Student: The target is an inhibitor I9 domain-containing protein from Aspergillus subgen. Circumdati.

Target sequence: MPVIVYVADREMFRDDDSIFHEILASHGIQKGDYEVELYATFPMLIFDELSDDVISELETIEVVQIERVD

Starting minibinder: MSIRLKLRMVRSFLDWLQNLKDAAERSRRDRDKVEYLLEHIYQLIASIERLIRELEEDPEISERGRRRLRRYVRRYRRLKREVEEFDREVRRQ

This is the structural model for those sequences.
Amino acid sequence: MPVIVYVADREMFRDDDSIFHEILASHGIQKGDYEVELYATFPMLIFDELSDDVISELETIEVVQIERVD
Amino acid sequence: MSIRLKLRMVRSFLDWLQNLKDAAERSRRDRDKVEYLLEHIYQLIASIERLIRELEEDPEISERGRRRLRRYVRRYRRLKREVEEFDREVRRQ
């Protein structure tokens, strides 16, 4: 199931040590595992699939929004 | 970017705006967190307004798409008012 992840905090996205990247890394997701597009004011990460466990952890971050693409 | 994708983004961003507002309200006693959330709330508001403007000005949007957009605009206006009221309330403290 394709998933789009939006991050409103650009500093959080740019910081490789942020909680956002820590969650991704703890599940084996590295830079290059997803497409990044910039739209309007914030990054848009495009995943071909993303597990529910990763989604649940990312959703604890208020400045992160997740859209499941059916 | 297609009209269908833009409409989907507006809906998603409105859901996000609601969630950020709720988080800011829950964090009202934490001044630094409220300030952090409000900063990003206003950035999201600017993005929603841009998407709405692009959709309103696009001559190819269908009648059905215009009805969806009007619903989203009404929801957006309500959420923006609530954010601004919350912002004024916390600045008085």

Tutor: Every structure here, and every effect on binding, comes from computation rather than experiment.

Student: The first trial is S12V, in the binder's first helix, where serine makes a backbone hydrogen bond with target Q65. What happens?

Tutor: It ranks higher and becomes the parent sequence. Valine packs against target Y6 and E67, probably giving better nonpolar cover to these strand residues. Binder N19 now hydrogen-bonds to Q65.

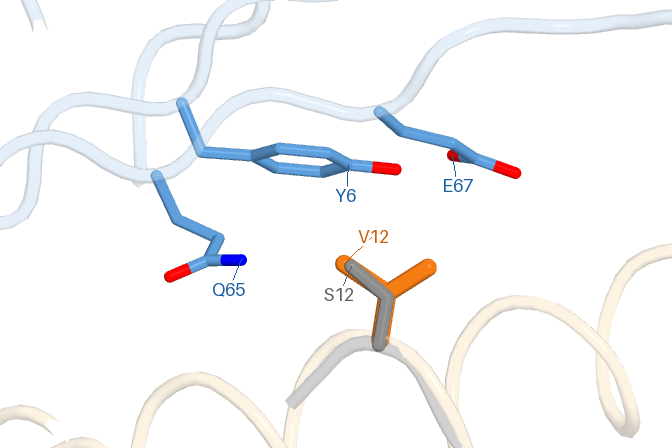
S12V beside target Y6, Q65 and E67, with the old side chain gray, the new one orange and the target's residues blue. Throughout, dashed lines are the polar contacts of just the one model drawn; only those that persist from model to model count as bonds in the text.

Student: And W16F, in the same helix? Tryptophan contacts target Y6, V7, A8, F42 and V63 through Q65, and hydrogen-bonds to the E62 backbone.

Tutor: This also ranks higher and is kept. Phenylalanine gives up the hydrogen bond, Y6 and V7 but retains the other packing. The smaller ring may fit this largely hydrophobic patch more comfortably.

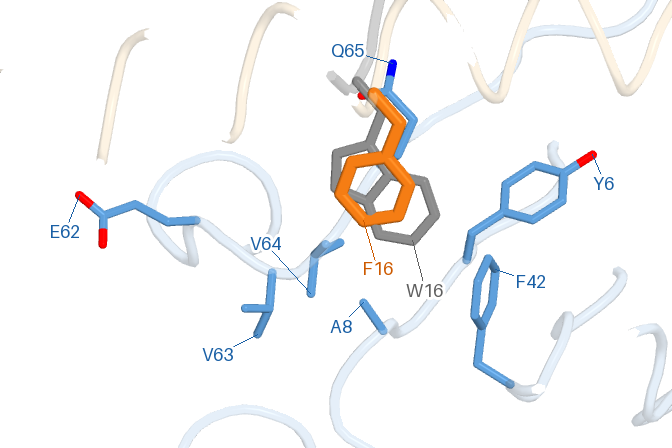
W16F among target Y6, A8, F42 and V63.

Student: What about F16Y, adding a hydroxyl to the ring that rests on target A8, F42 and V63 through Q65?

Tutor: It ranks far lower, and the binder cannot be placed with confidence. Perhaps the hydroxyl finds neither room nor a polar partner.

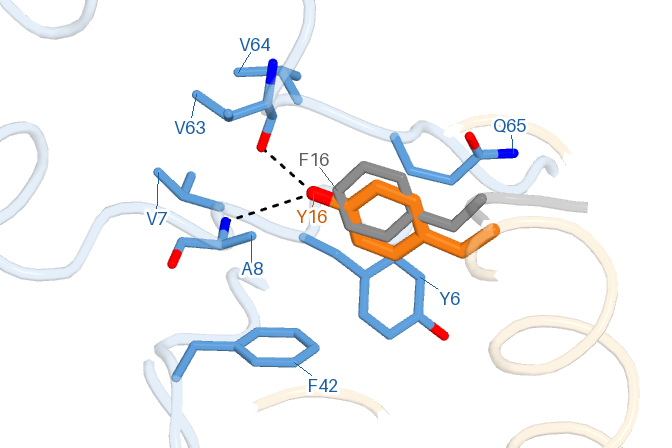
F16Y with target A8, F42, V63 and Q65.

Student: Next is N19H, replacing the first-helix asparagine that hydrogen-bonds to target Q65.

Tutor: The design ranks far lower. Histidine bonds to the target's E62 backbone instead, and binder R11 gains a salt bridge with target E67. Neither appears to replace the Q65 bond.

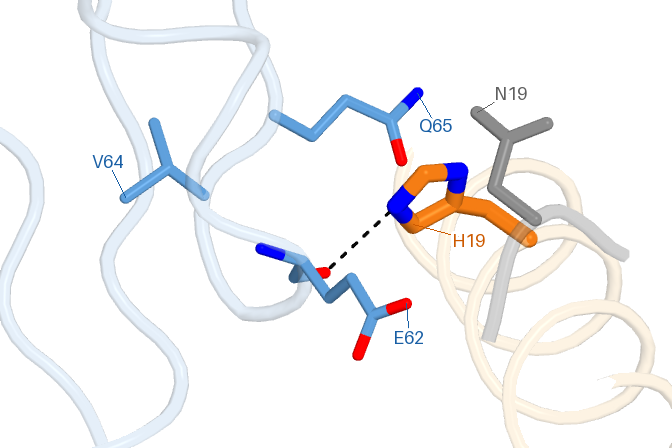
N19H near target E62 and Q65.

Student: How does H40K/S47V fare, in the second helix? Histidine packs on target A8 and D9 and bonds to the A8 backbone, while serine hydrogen-bonds to target T41.

Tutor: The pair ranks higher and joins the parent sequence. Lysine forms a salt bridge with D9 and touches V63, while valine packs on target Y39 and F42. Binder F16 regains target Y6, and binder R50 reaches target Y39 and A40. Either charge pairing or nonpolar packing could be responsible.

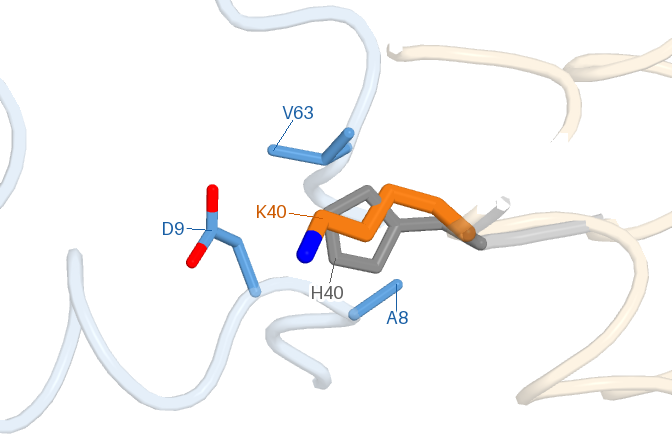
H40K with target A8, D9 and V63.

Student: What does R8H do? This first-helix arginine lies against target E67 and forms a salt bridge with it.

Tutor: It ranks lower. Histidine still touches and hydrogen-bonds to E67, but it is shorter and mostly neutral, so the missing salt bridge is a likely cause.

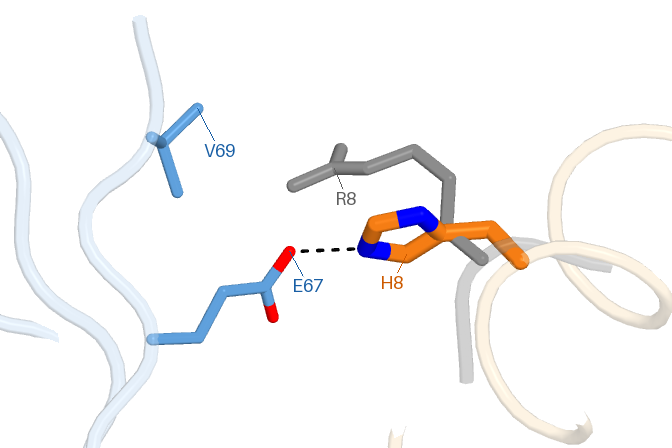
R8H near target E67 and V69.

Student: And N19H on the current parent sequence, where asparagine still bonds to target Q65?

Tutor: Again it ranks far lower. Histidine turns to the target's E62 backbone, and binder F16 loses target Y6. The repeat suggests that asparagine's size and amide suit this spot.

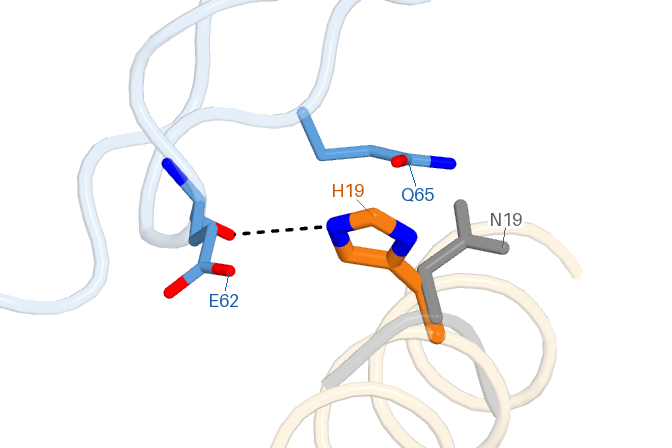
N19H with target E62 and Q65.

Student: K40H restores histidine where lysine pairs with target D9 and touches V63. Does that matter?

Tutor: The ranking is about level, so lysine stays. Histidine packs on target A8, D9 and V63 and bonds to the A8 backbone. Since either residue serves, S47V probably supplied the earlier gain.

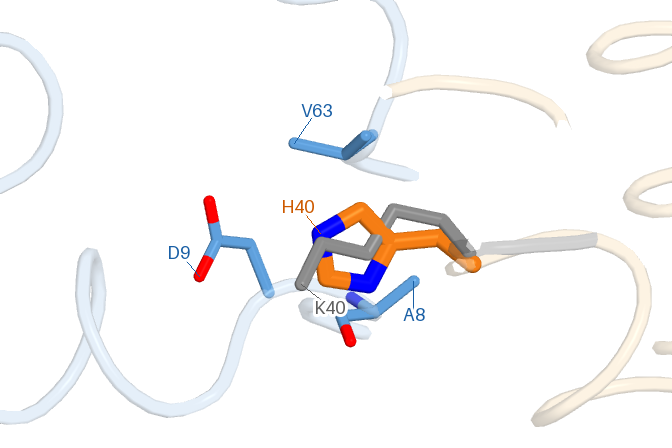
K40H beside target A8, D9 and V63.

Student: What about L44Q, at the second-helix leucine that packs on target F42?

Tutor: That ranks far lower. Glutamine hardly reaches F42, and binder F13 and F16 lose it too. A polar amide seems to unsettle the whole hydrophobic cluster.

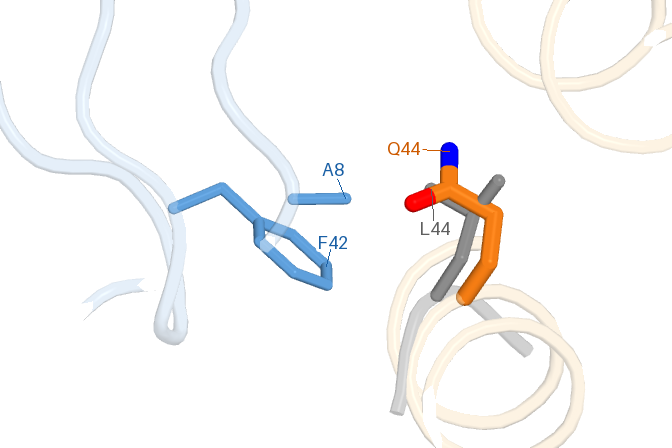
L44Q near target A8 and F42.

Student: Then N19T/L44M, changing both the asparagine bonded to target Q65 and the leucine on target F42?

Tutor: Together they rank far lower. Threonine only grazes Q65. Methionine still packs on F42, but binder F16 no longer does. Either substitution could account for the drop.

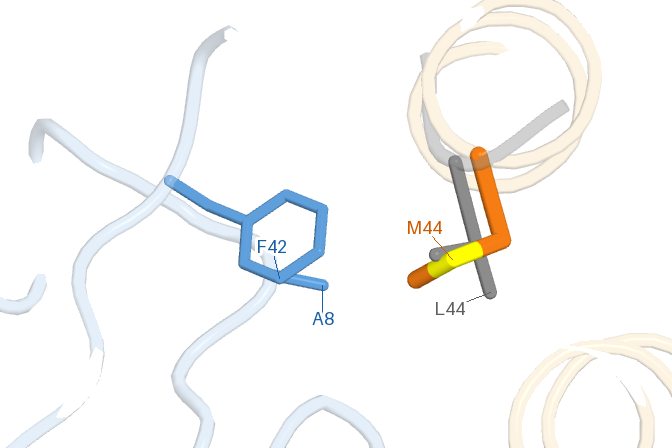
L44M with target A8 and F42.

Student: R8V puts a small nonpolar residue in place of the arginine paired with target E67. How does it rank?

Tutor: Far lower. Valine scarcely meets E67, and binder F16 and R50 lose target Y6 and Y39, respectively. Lacking both charge and a hydrogen-bonding side chain may be why it fares worse than histidine.

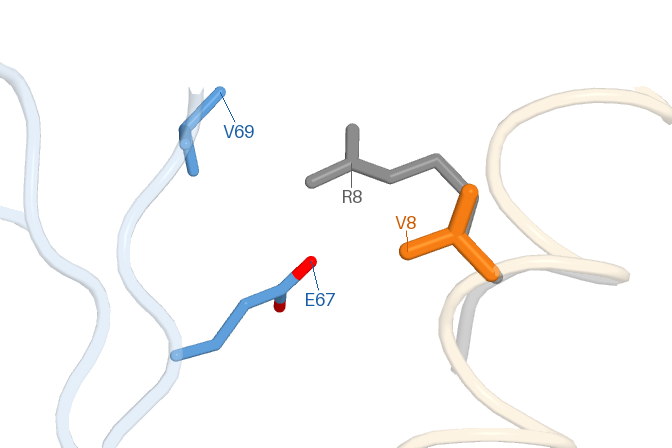
R8V beside target E67 and V69.

Student: What happens with L37N, in the second helix? Leucine only brushes target E62 and V63.

Tutor: It ranks far lower. Asparagine grazes E62, and binder R26 gains a salt bridge there, so the contacts don't explain the drop. Leucine might support the binder's own fold, and asparagine is a poor helix former.

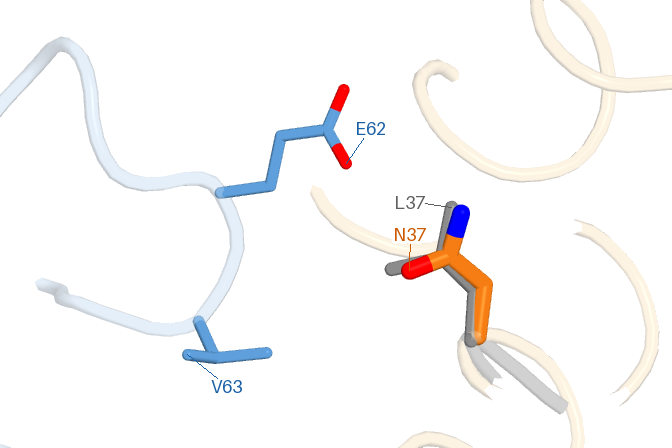
L37N near target E62 and V63.

Student: And F13W, enlarging the first-helix ring that lies on target Y6 and F42?

Tutor: The result ranks far lower. Tryptophan keeps Y6 but trades F42 for target Y39, which binder R50 loses. The larger ring probably cannot sit where phenylalanine does.

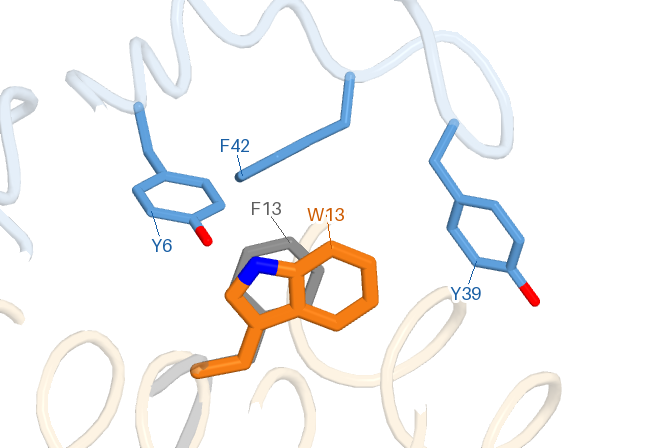
F13W among target Y6, Y39 and F42.

Student: Next comes L51H, at a second-helix leucine resting on target Y39.

Tutor: This trial ranks far lower. Histidine packs on Y39 and hydrogen-bonds to it, but binder V47 and R50 both lose that tyrosine. The new bond apparently comes at the expense of the surrounding packing.

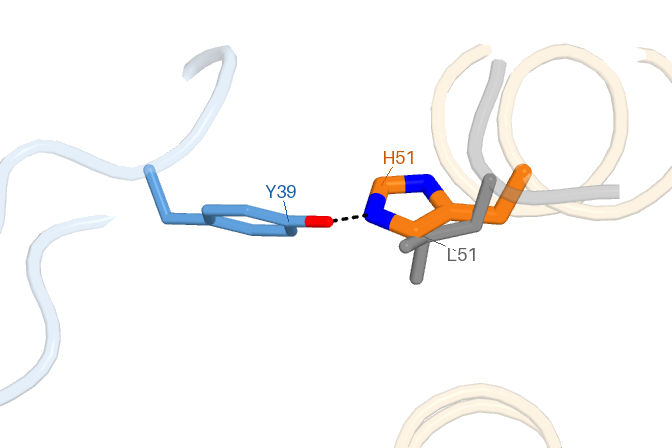
L51H against target Y39.

Student: What about R8K/R50N? R8 pairs with and packs on target E67, while R50, in the second helix, covers target Y39 and A40.

Tutor: The combination ranks lower. Lysine keeps the salt bridge without the packing, and asparagine has no stable partner on the target. Binder F13 and F16 also lose target F42. Shorter side chains may cover less surface, but the two effects cannot be separated.

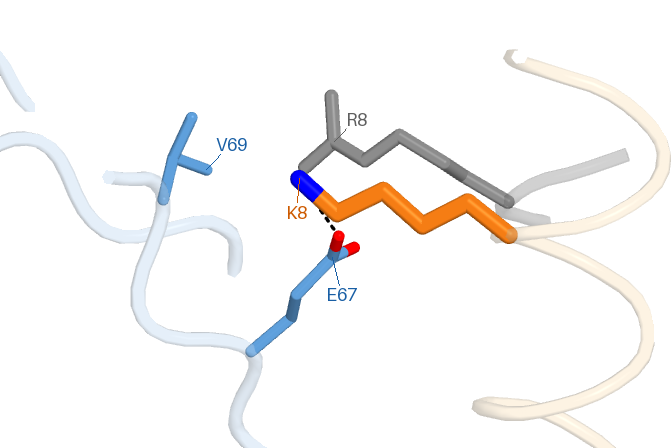
R8K near target E67 and V69.

Student: F16A removes the ring touching target Y6, A8, F42 and V63 through Q65. What follows?

Tutor: It ranks far lower. Alanine reaches only Q65, presumably leaving the hydrophobic patch unfilled.

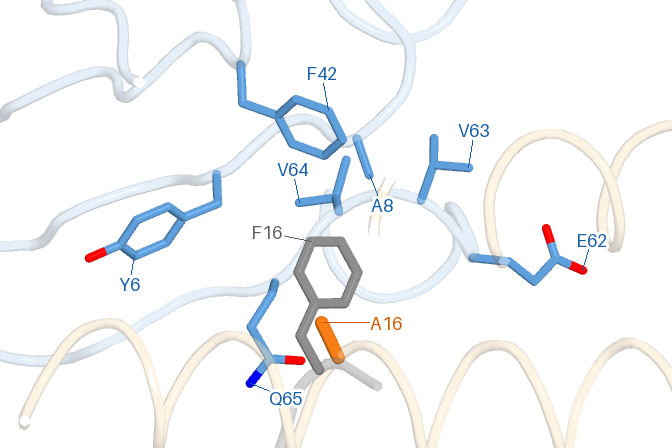
F16A with target Y6, A8, F42, V63 and Q65.

Student: And L37I/K40I? Leucine skims target E62 and V63, and lysine touches V63 and pairs with target D9.

Tutor: They rank far lower. I37 grazes E62, while I40 packs on target A8, D9 and V63 with no salt bridge. Histidine managed without that bridge, so the cause may be a nonpolar group beside D9, or beta-branching at either helix position.

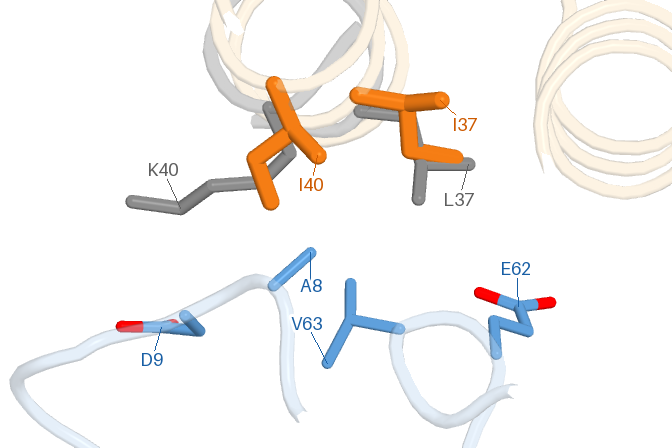
L37I/K40I near target A8, D9, E62 and V63.

Student: How about M1F, in the binder's N-terminal loop, where methionine packs on target Y39?

Tutor: It ranks higher and is kept. Phenylalanine holds Y39 and also reaches target M44, plausibly extending the hydrophobic contact. Binder R26 gains a salt bridge with target E62 as well.

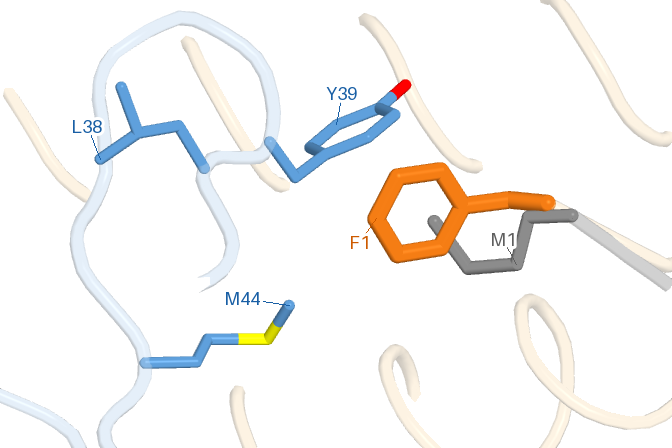
M1F with target L38, Y39 and M44.

Student: Which design is best overall?

Tutor: That one, carrying M1F/S12V/W16F/H40K/S47V. It ranks far higher than the start, with a confidently predicted interface.

Final sequence: FSIRLKLRMVRVFLDFLQNLKDAAERSRRDRDKVEYLLEKIYQLIAVIERLIRELEEDPEISERGRRRLRRYVRRYRRLKREVEEFDREVRRQ

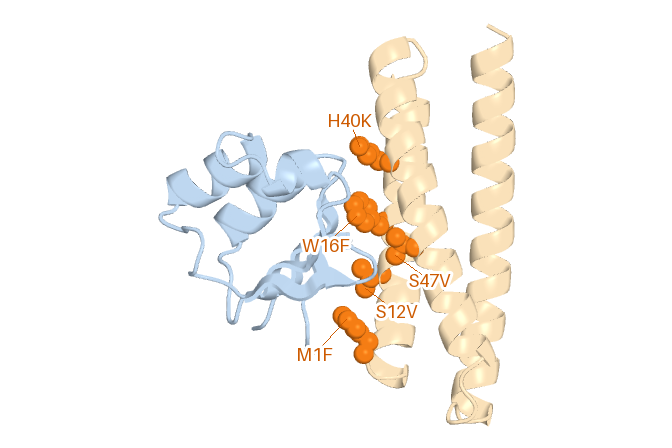
The final complex, with the target pale blue, the binder pale orange and side chains that differ from the start as orange spheres.

Student: So what does this target want from a binder?

Tutor: The predictions favor close nonpolar packing over target Y6, F42 and V63, supplied by binder V12, F13, F16 and L44. Around target Y39, they favor binder F1, L51 and probably V47. At the polar edges, they prefer binder R8 opposite target E67, N19 opposite target Q65, and lysine or histidine at position 40 beside target D9. Leucine is best left at binder position 37, although it makes little contact.

They disfavor larger rings at binder positions 13 and 16, alanine at 16, polar replacements for the leucines at 37, 44 and 51, and losing the charge at 8. A new hydrogen bond seems a poor trade when it displaces an existing bond or disturbs the packing nearby.